Fitting a minibinder to the lipoprotein carrier LolA

The binder covers a largely hydrophobic surface of strands and helices, bordered by loops and a few charged side chains, on the outer membrane lipoprotein carrier protein LolA from a marine metagenome. Every structure and binding outcome here is predicted, not measured.

Target sequence: MLIAVCFPTSAATELQDKIFSKAKETKSMTSVFIQKRQLSILPLPLISKGIFNYHHETGIVWETQEPIQSRIIISKEGIQTEDKFASTKTEGSSQLSEILLSLFSGDSVTLETYFSIRAKGDANQWNLLLKPKNNLMAAQVASISIKGRESVESLYIVESNGDYSNLEFSSSRINRLSDKF

Starting binder, 64 residues in three helices: DLYAFLRALGINNPALLEYWLKKLEKAVDDADDDDDFADVLKDFAKKFKEYYEDTKKRYEKMQQ

Here is the predicted structure of the unmutated complex.
Amino acid sequence: MLIAVCFPTSAATELQDKIFSKAKETKSMTSVFIQKRQLSILPLPLISKGIFNYHHETGIVWETQEPIQSRIIISKEGIQTEDKFASTKTEGSSQLSEILLSLFSGDSVTLETYFSIRAKGDANQWNLLLKPKNNLMAAQVASISIKGRESVESLYIVESNGDYSNLEFSSSRINRLSDKF
Amino acid sequence: DLYAFLRALGINNPALLEYWLKKLEKAVDDADDDDDFADVLKDFAKKFKEYYEDTKKRYEKMQQ
């Protein structure tokens, strides 16, 4: 009869640390994205496409190109949207911009303030499952699943009402801090 | 706030929702009134319009 040791393994924590350490080395990332949003009230997903840019010093730029043009800038100073409803305005959620930037900058400490994180796979093909820690966020977000290899390849967001969104990144160009340029 | 998070990812953008709402409403207008499919499209269009209006109101409230 085997006696199982009831101590949690460190393998998932070690994988998590490798994933976030690799993300910290990212100087910049440029990708094409496809976003699909499935609402329970519709039979088919809403699809958009565009260009994603991340730079470790300046933040994130989401540039939707199809079916309409819009631009969203996420920085340490907040979120700025450029569309017909809000052309140039800093939205006041520094907490939200902090979370989004932390996903790409590898700031696991900040992410773990808001989410429990579980890692699966290996350093070359990994999955992170984020679940909200506090009840206010948990009332709206059920989970965030992130898949990656060299960098983030997809985000899958499940809302507490059953709606979900998937963002897929492709044709990624990644520069590392350790690179000479 | 979930809606701010989704907007920041380009997921729940009111301009994008308005585009798709207009496309759905045109499909309803183009459909044959005798077609059961047209009734299904009308139901989707009604529900989606309510979703769009609610989303727009939430973002307007955030601007205040």

The binder's first helix lies against target W62, L96 and L100, and the following loop meets Q35 and R37. Helix 2 covers target P67 and I68, and helix 3 covers L39, I41 and L42. Each candidate is built on and compared with the best design so far, called the reference.

The first candidate carries L6V, L16M, K47F and Y51D. Its predicted interface is far worse than the starting one. Binder L16 originally touches target S48, P67 and I68, while Y51 hydrogen-bonds to R37 and covers L39 and I41. The candidate has no reliable placement, but trading that ring for a short acid beside hydrophobic residues is a plausible cost.

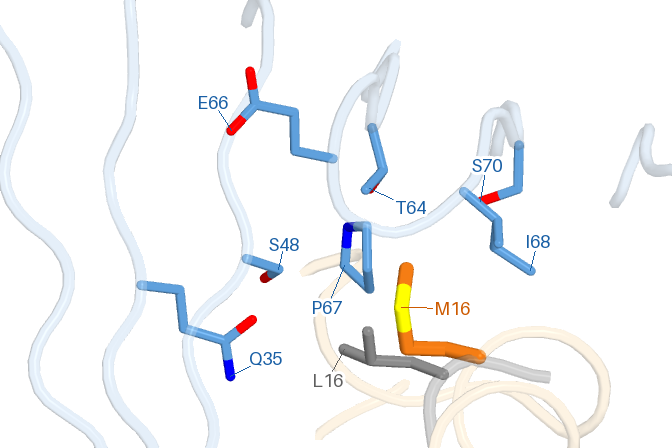
L16M near target S48, P67 and I68, with the old side chain gray, the new one orange and target residues blue. The close-ups each come from a single predicted structure, whose polar contacts are dashed; only those that persist from model to model count as bonds in the text.

With L16I and F44Y, the binder likely ranks above the reference, and both substitutions are kept. I16 stays on target P67 and I68 but leaves S48, and Y44 covers I41, L42 and P43 as phenylalanine did. Binder N13 gains a hydrogen bond to target D83. The nearly unchanged packing does not explain the gain.

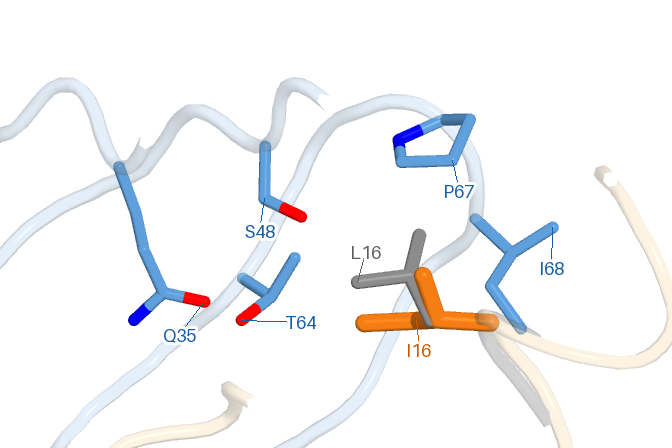
L16I beside target T64, P67 and I68.

Relative to the reference, I11T, F48L, Y51S and Q63W make the predicted interaction much weaker. In the reference, I11 rests on target Q35, R37, S165 and L167, F48 and Y51 cover the patch around L39, and Q63 hydrogen-bonds to the F85 backbone. No dependable pose remains, perhaps because three packing side chains shrink at once.

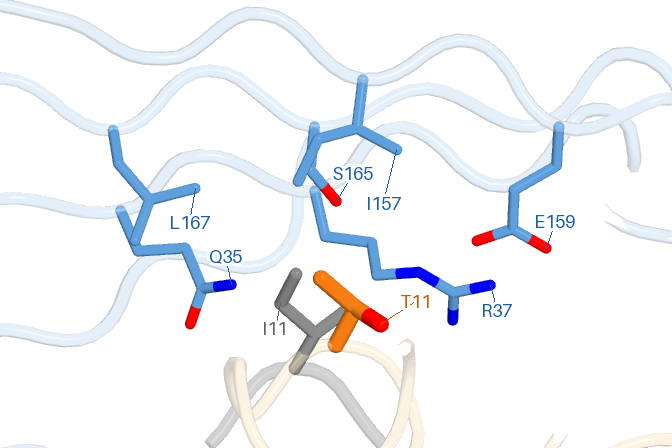
I11T among target Q35, R37, S165 and L167.

Combining L9F, G10K, I11V and L17A is likely a large setback. Binder L9, ending helix 1, sits against target W62 and L100 and makes backbone hydrogen bonds to Q35 and W62. The new contacts are uncertain, but a ring may crowd this spot, and losing glycine may strain the adjoining turn.

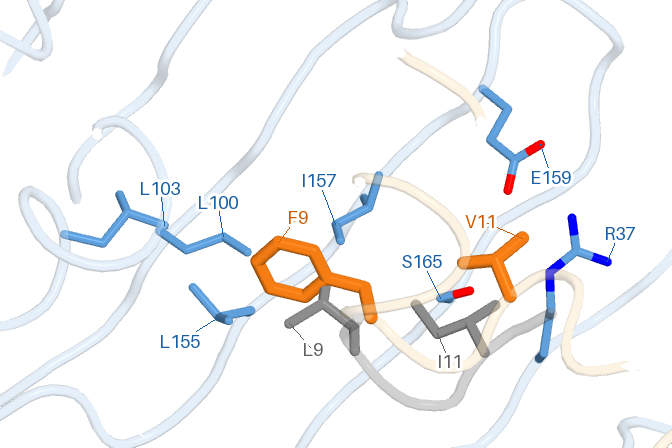
L9F and I11V near target R37, L100 and I157.

For R7F, A8S, L9Y and L17A, the computed interface is far poorer than the reference's, with no settled pose. Phenylalanine cannot reproduce binder R7's hydrogen bond to target T81 or salt bridge to D83. A8 and L9 face hydrophobic target residues, including I74 and L100, where burying new hydroxyls could be costly.

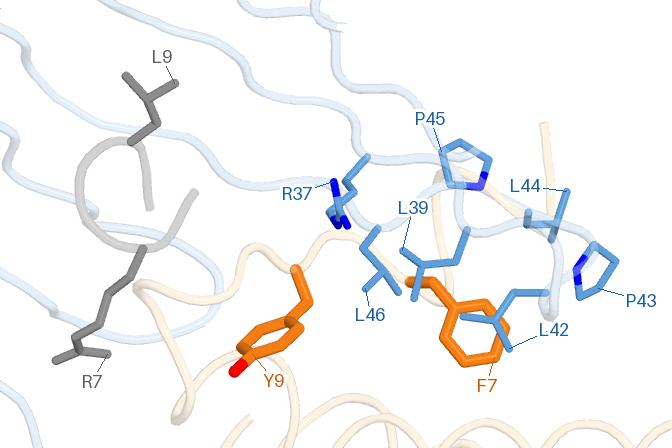
L9Y and R7F laid onto the earlier pose, with target R37, L39, L42 and L46.

With I11Q, N12D and A15P, the binder likely ranks alongside the reference, which stays. In the loop, Q11 hydrogen-bonds to target Q35 and S165, and D12 forms a salt bridge with R37. However, P15 gives up alanine's packing on target D83 and F85, and binder R7 loses its salt bridge. Gains and losses may cancel.

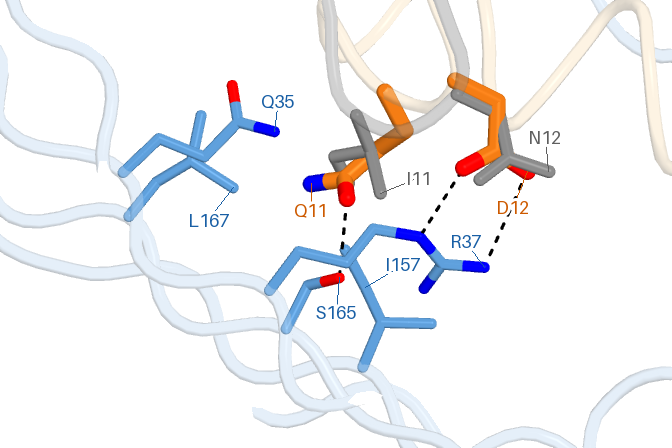
I11Q and N12D beside target Q35, R37 and S165.

Together, L17A, F48I and Y51A are predicted to weaken the interaction greatly. Binder L17 only grazes target L46, whereas F48 and Y51 between them cover L39, I41, L42 and L46. The candidate cannot be placed with confidence. Losing both rings is a reasonable explanation, though L17A could also loosen the binder's fold.

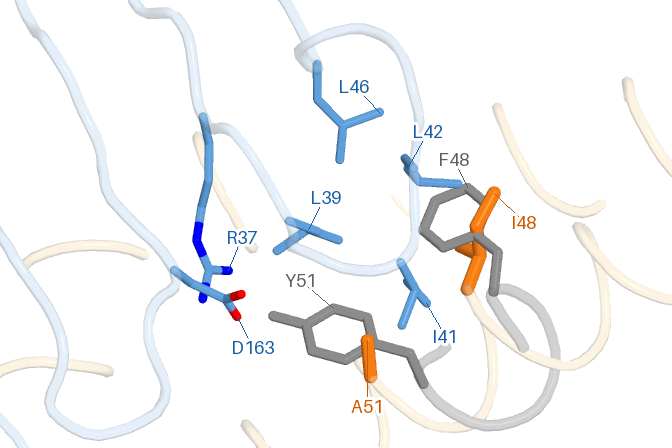
F48I and Y51A facing target L39, I41, L42 and L46.

The set L2I, R7L and K47A is likely an improvement, and becomes the reference. Binder position 7 exchanges its polar bonds for packing on target I72 and I79, still touching T81, which suggests that leucine suits this hydrophobic edge. I2 retains the backbone hydrogen bond to target Q140, and A47 still reaches I41. No substitution can be credited alone.

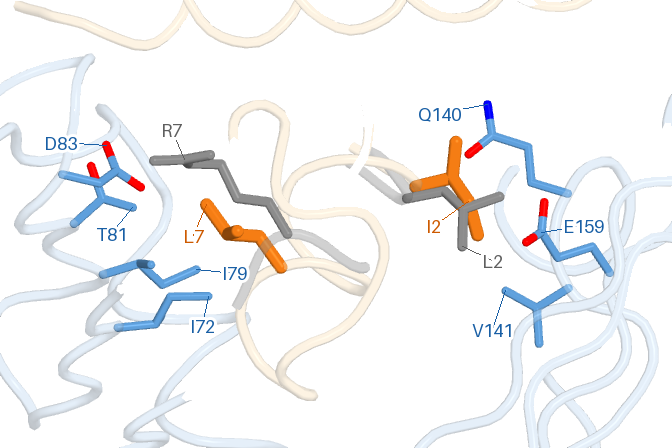
R7L and L2I with target I72, I79, T81 and Q140.

The interface with L6R, I11M, N12D and W20F is predicted to be better than the reference's, so all four carry forward. R6 adds a salt bridge to target E159, where leucine only packed, and D12 replaces a hydrogen bond to R37 with another. This pairing may outweigh binder R6's closeness to the positive R37. M11 keeps target R37 and S165 but leaves Q35 and L167, while F20 preserves tryptophan's contacts with L46 and P67.

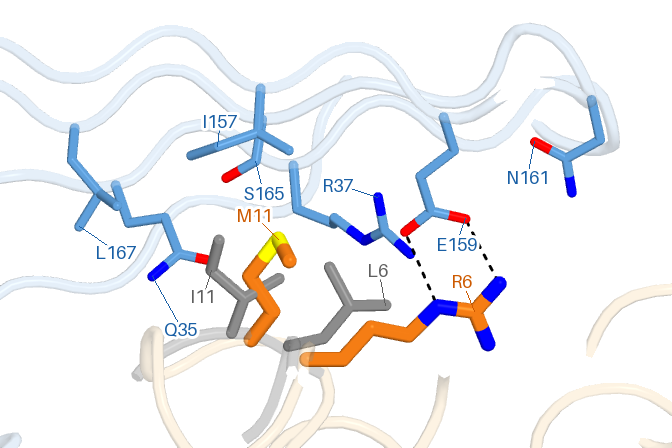
I11M and L6R near target R37, E159 and S165.

With I2S, F48L and Q63M, the binder likely ranks level with the reference, and nothing is kept. S2 loses the backbone bond to target Q140, L48 holds only L42, and binder R6 loses its salt bridge. Possibly in compensation, M63 moves from target A86 onto T81, T88 and T90, and binder Y59 hydrogen-bonds to T81.

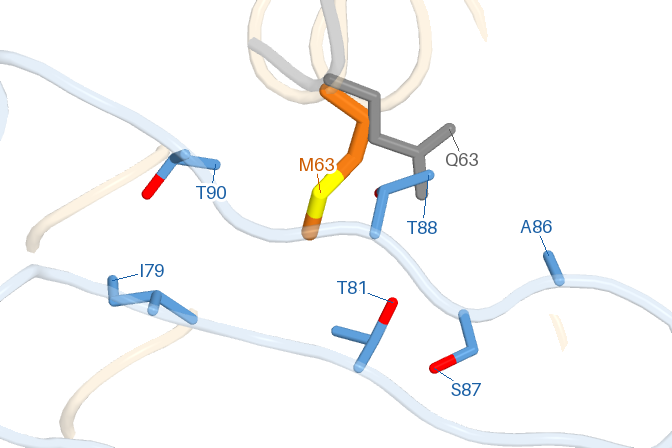
Q63M beside target T81, A86, T88 and T90.

Relative to the reference, N13I and F20Y make the modelled interaction far weaker, leaving no trustworthy pose. Binder N13 hydrogen-bonds to target S70, which an isoleucine side chain cannot do. F20 lies on target L46 and P67, where an added hydroxyl may lack a partner. Either could be responsible.

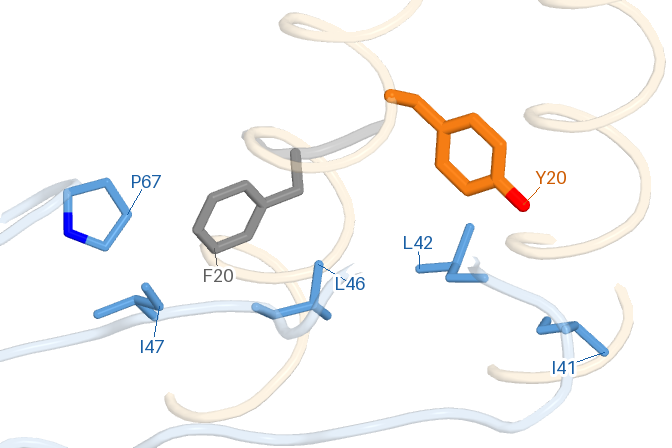
F20Y laid onto the earlier pose, near target L42, L46 and P67.

The pair M11R and Q64S is likely a setback. R11 keeps methionine's packing and gains a salt bridge to target E159, but brings positive charge close to target R37. With binder R6 already nearby, repulsion may exceed the benefit. The terminal S64 only brushes target E91.

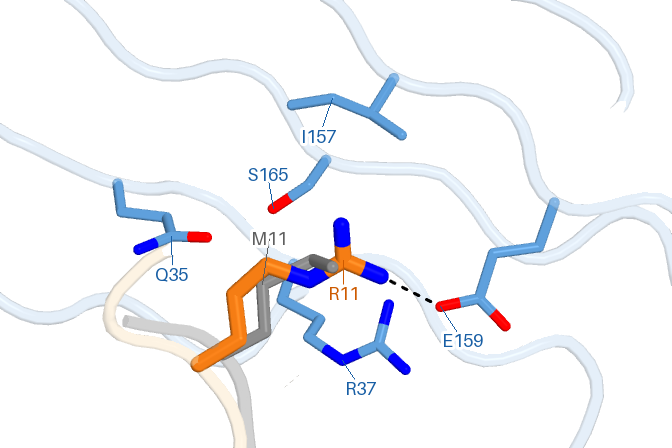
M11R among target Q35, R37 and E159.

For D1S, L9A and M62L, the computed interface is better than the reference's, and this candidate takes its place. A9 leaves target I157 but keeps L100 and the backbone bond to Q35. Binder F5 gains target I99 and L100, and A8 shifts from I79 to I74. Since binder positions 1 and 62 hardly meet the target, one inference is that the smaller residue at 9 lets helix 1 settle more snugly.

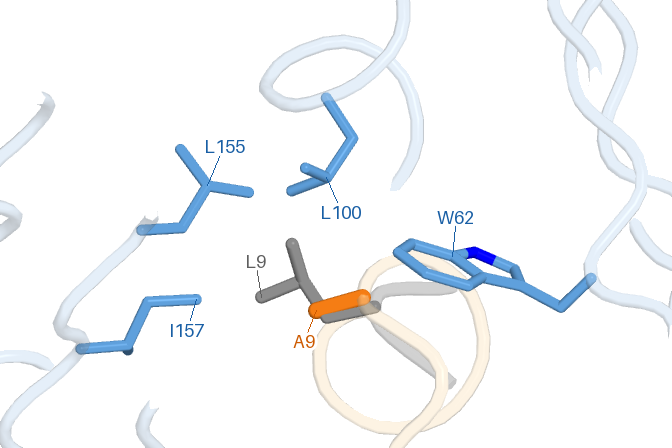
L9A beside target W62, L100 and I157.

With I16H, Y19R, L24H and A47G, the binder likely ranks far below the reference. I16 and Y19 cover target P67 and I68, and A47 touches I41. The new arrangement is unreliable, but polar replacements probably suit this nonpolar patch poorly, and glycine may destabilize helix 3.

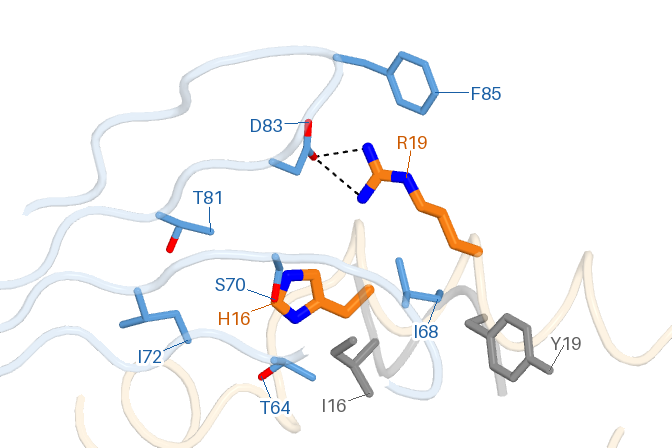
I16H and Y19R with target T64, I68 and S70.

Introducing A8G, A9V and L62K makes the predicted interaction much weaker, with no convincing pose. Glycine removes the methyl that binder A8 sets against target I74 and S97. Valine, branched close to the backbone, may fit beside target L100 less well than either alanine or leucine. Binder L62 has no steady contact to lose.

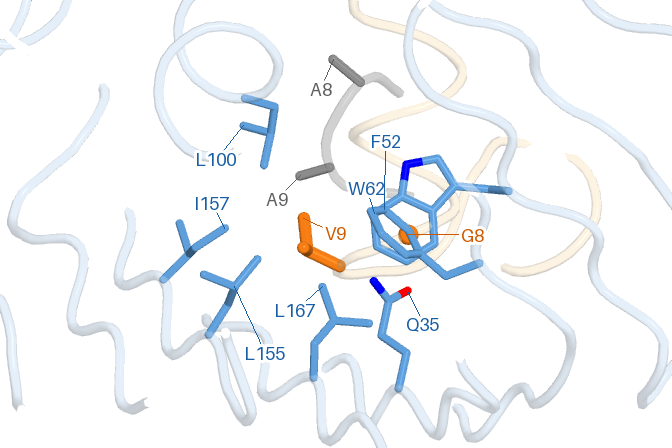
A9V and A8G laid onto the earlier pose, near target Q35, W62 and L100.

Pairing F5Y with D12Q is likely a major setback. Binder F5 nestles among target L96, I99, L100, V141, I144 and I157, whereas Y5 keeps only L96, suggesting that the pocket disfavors a hydroxyl. Q12 also forfeits the salt bridge to target R37, and binder A8 loses its backbone bond to W62, so the cost may be shared.

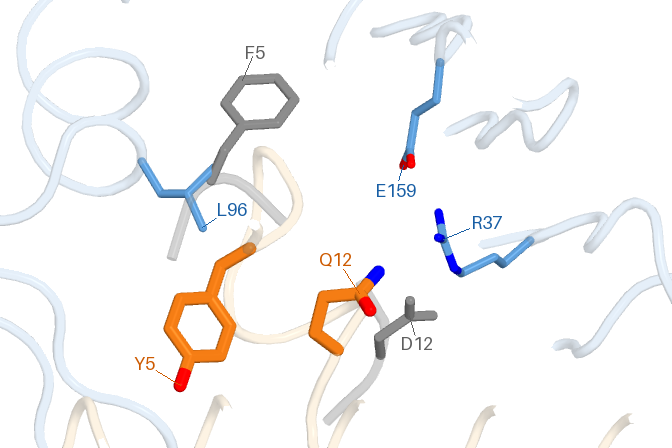
F5Y and D12Q with target R37, L96 and E159, the old binder laid onto the new pose.

The best design is the reference established by D1S, L9A and M62L, which also inherits L2I, L6R, R7L, I11M, N12D, L16I, W20F, F44Y and K47A. It has a confidently modelled interface and is predicted to rank far above the start.

Final sequence: SIYAFRLAAGMDNPAILEYFLKKLEKAVDDADDDDDFADVLKDYAKAFKEYYEDTKKRYEKLQQ

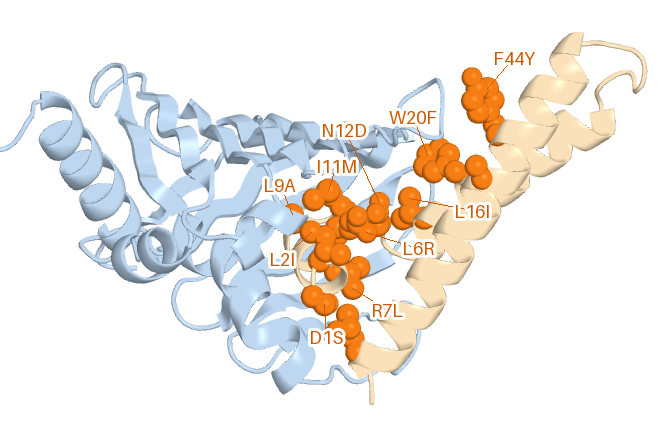
The final complex, with the target pale blue, the binder pale orange and side chains that differ from the start as orange spheres.

Because substitutions come in groups, preferences at single positions are inferences. The predictions favor a hydrophobic first helix, with phenylalanine at 5 in the pocket around target L100, leucine at 7 and alanines at 8 and 9. They also favor matched polar partners: binder R6 for target E159, D12 for R37 and N13 for S70. Nonpolar surfaces at binder 16, 19 and 20 suit the patch around target P67, and rings at 44, 48 and 51 suit the one around I41, although leucine at 48 is tolerated in one combination.

The predictions disfavor designs that add hydroxyls at binder 5 or 20, put a ring or valine at 9, bring arginine at 11 close to target R37, or remove the tyrosine at 51.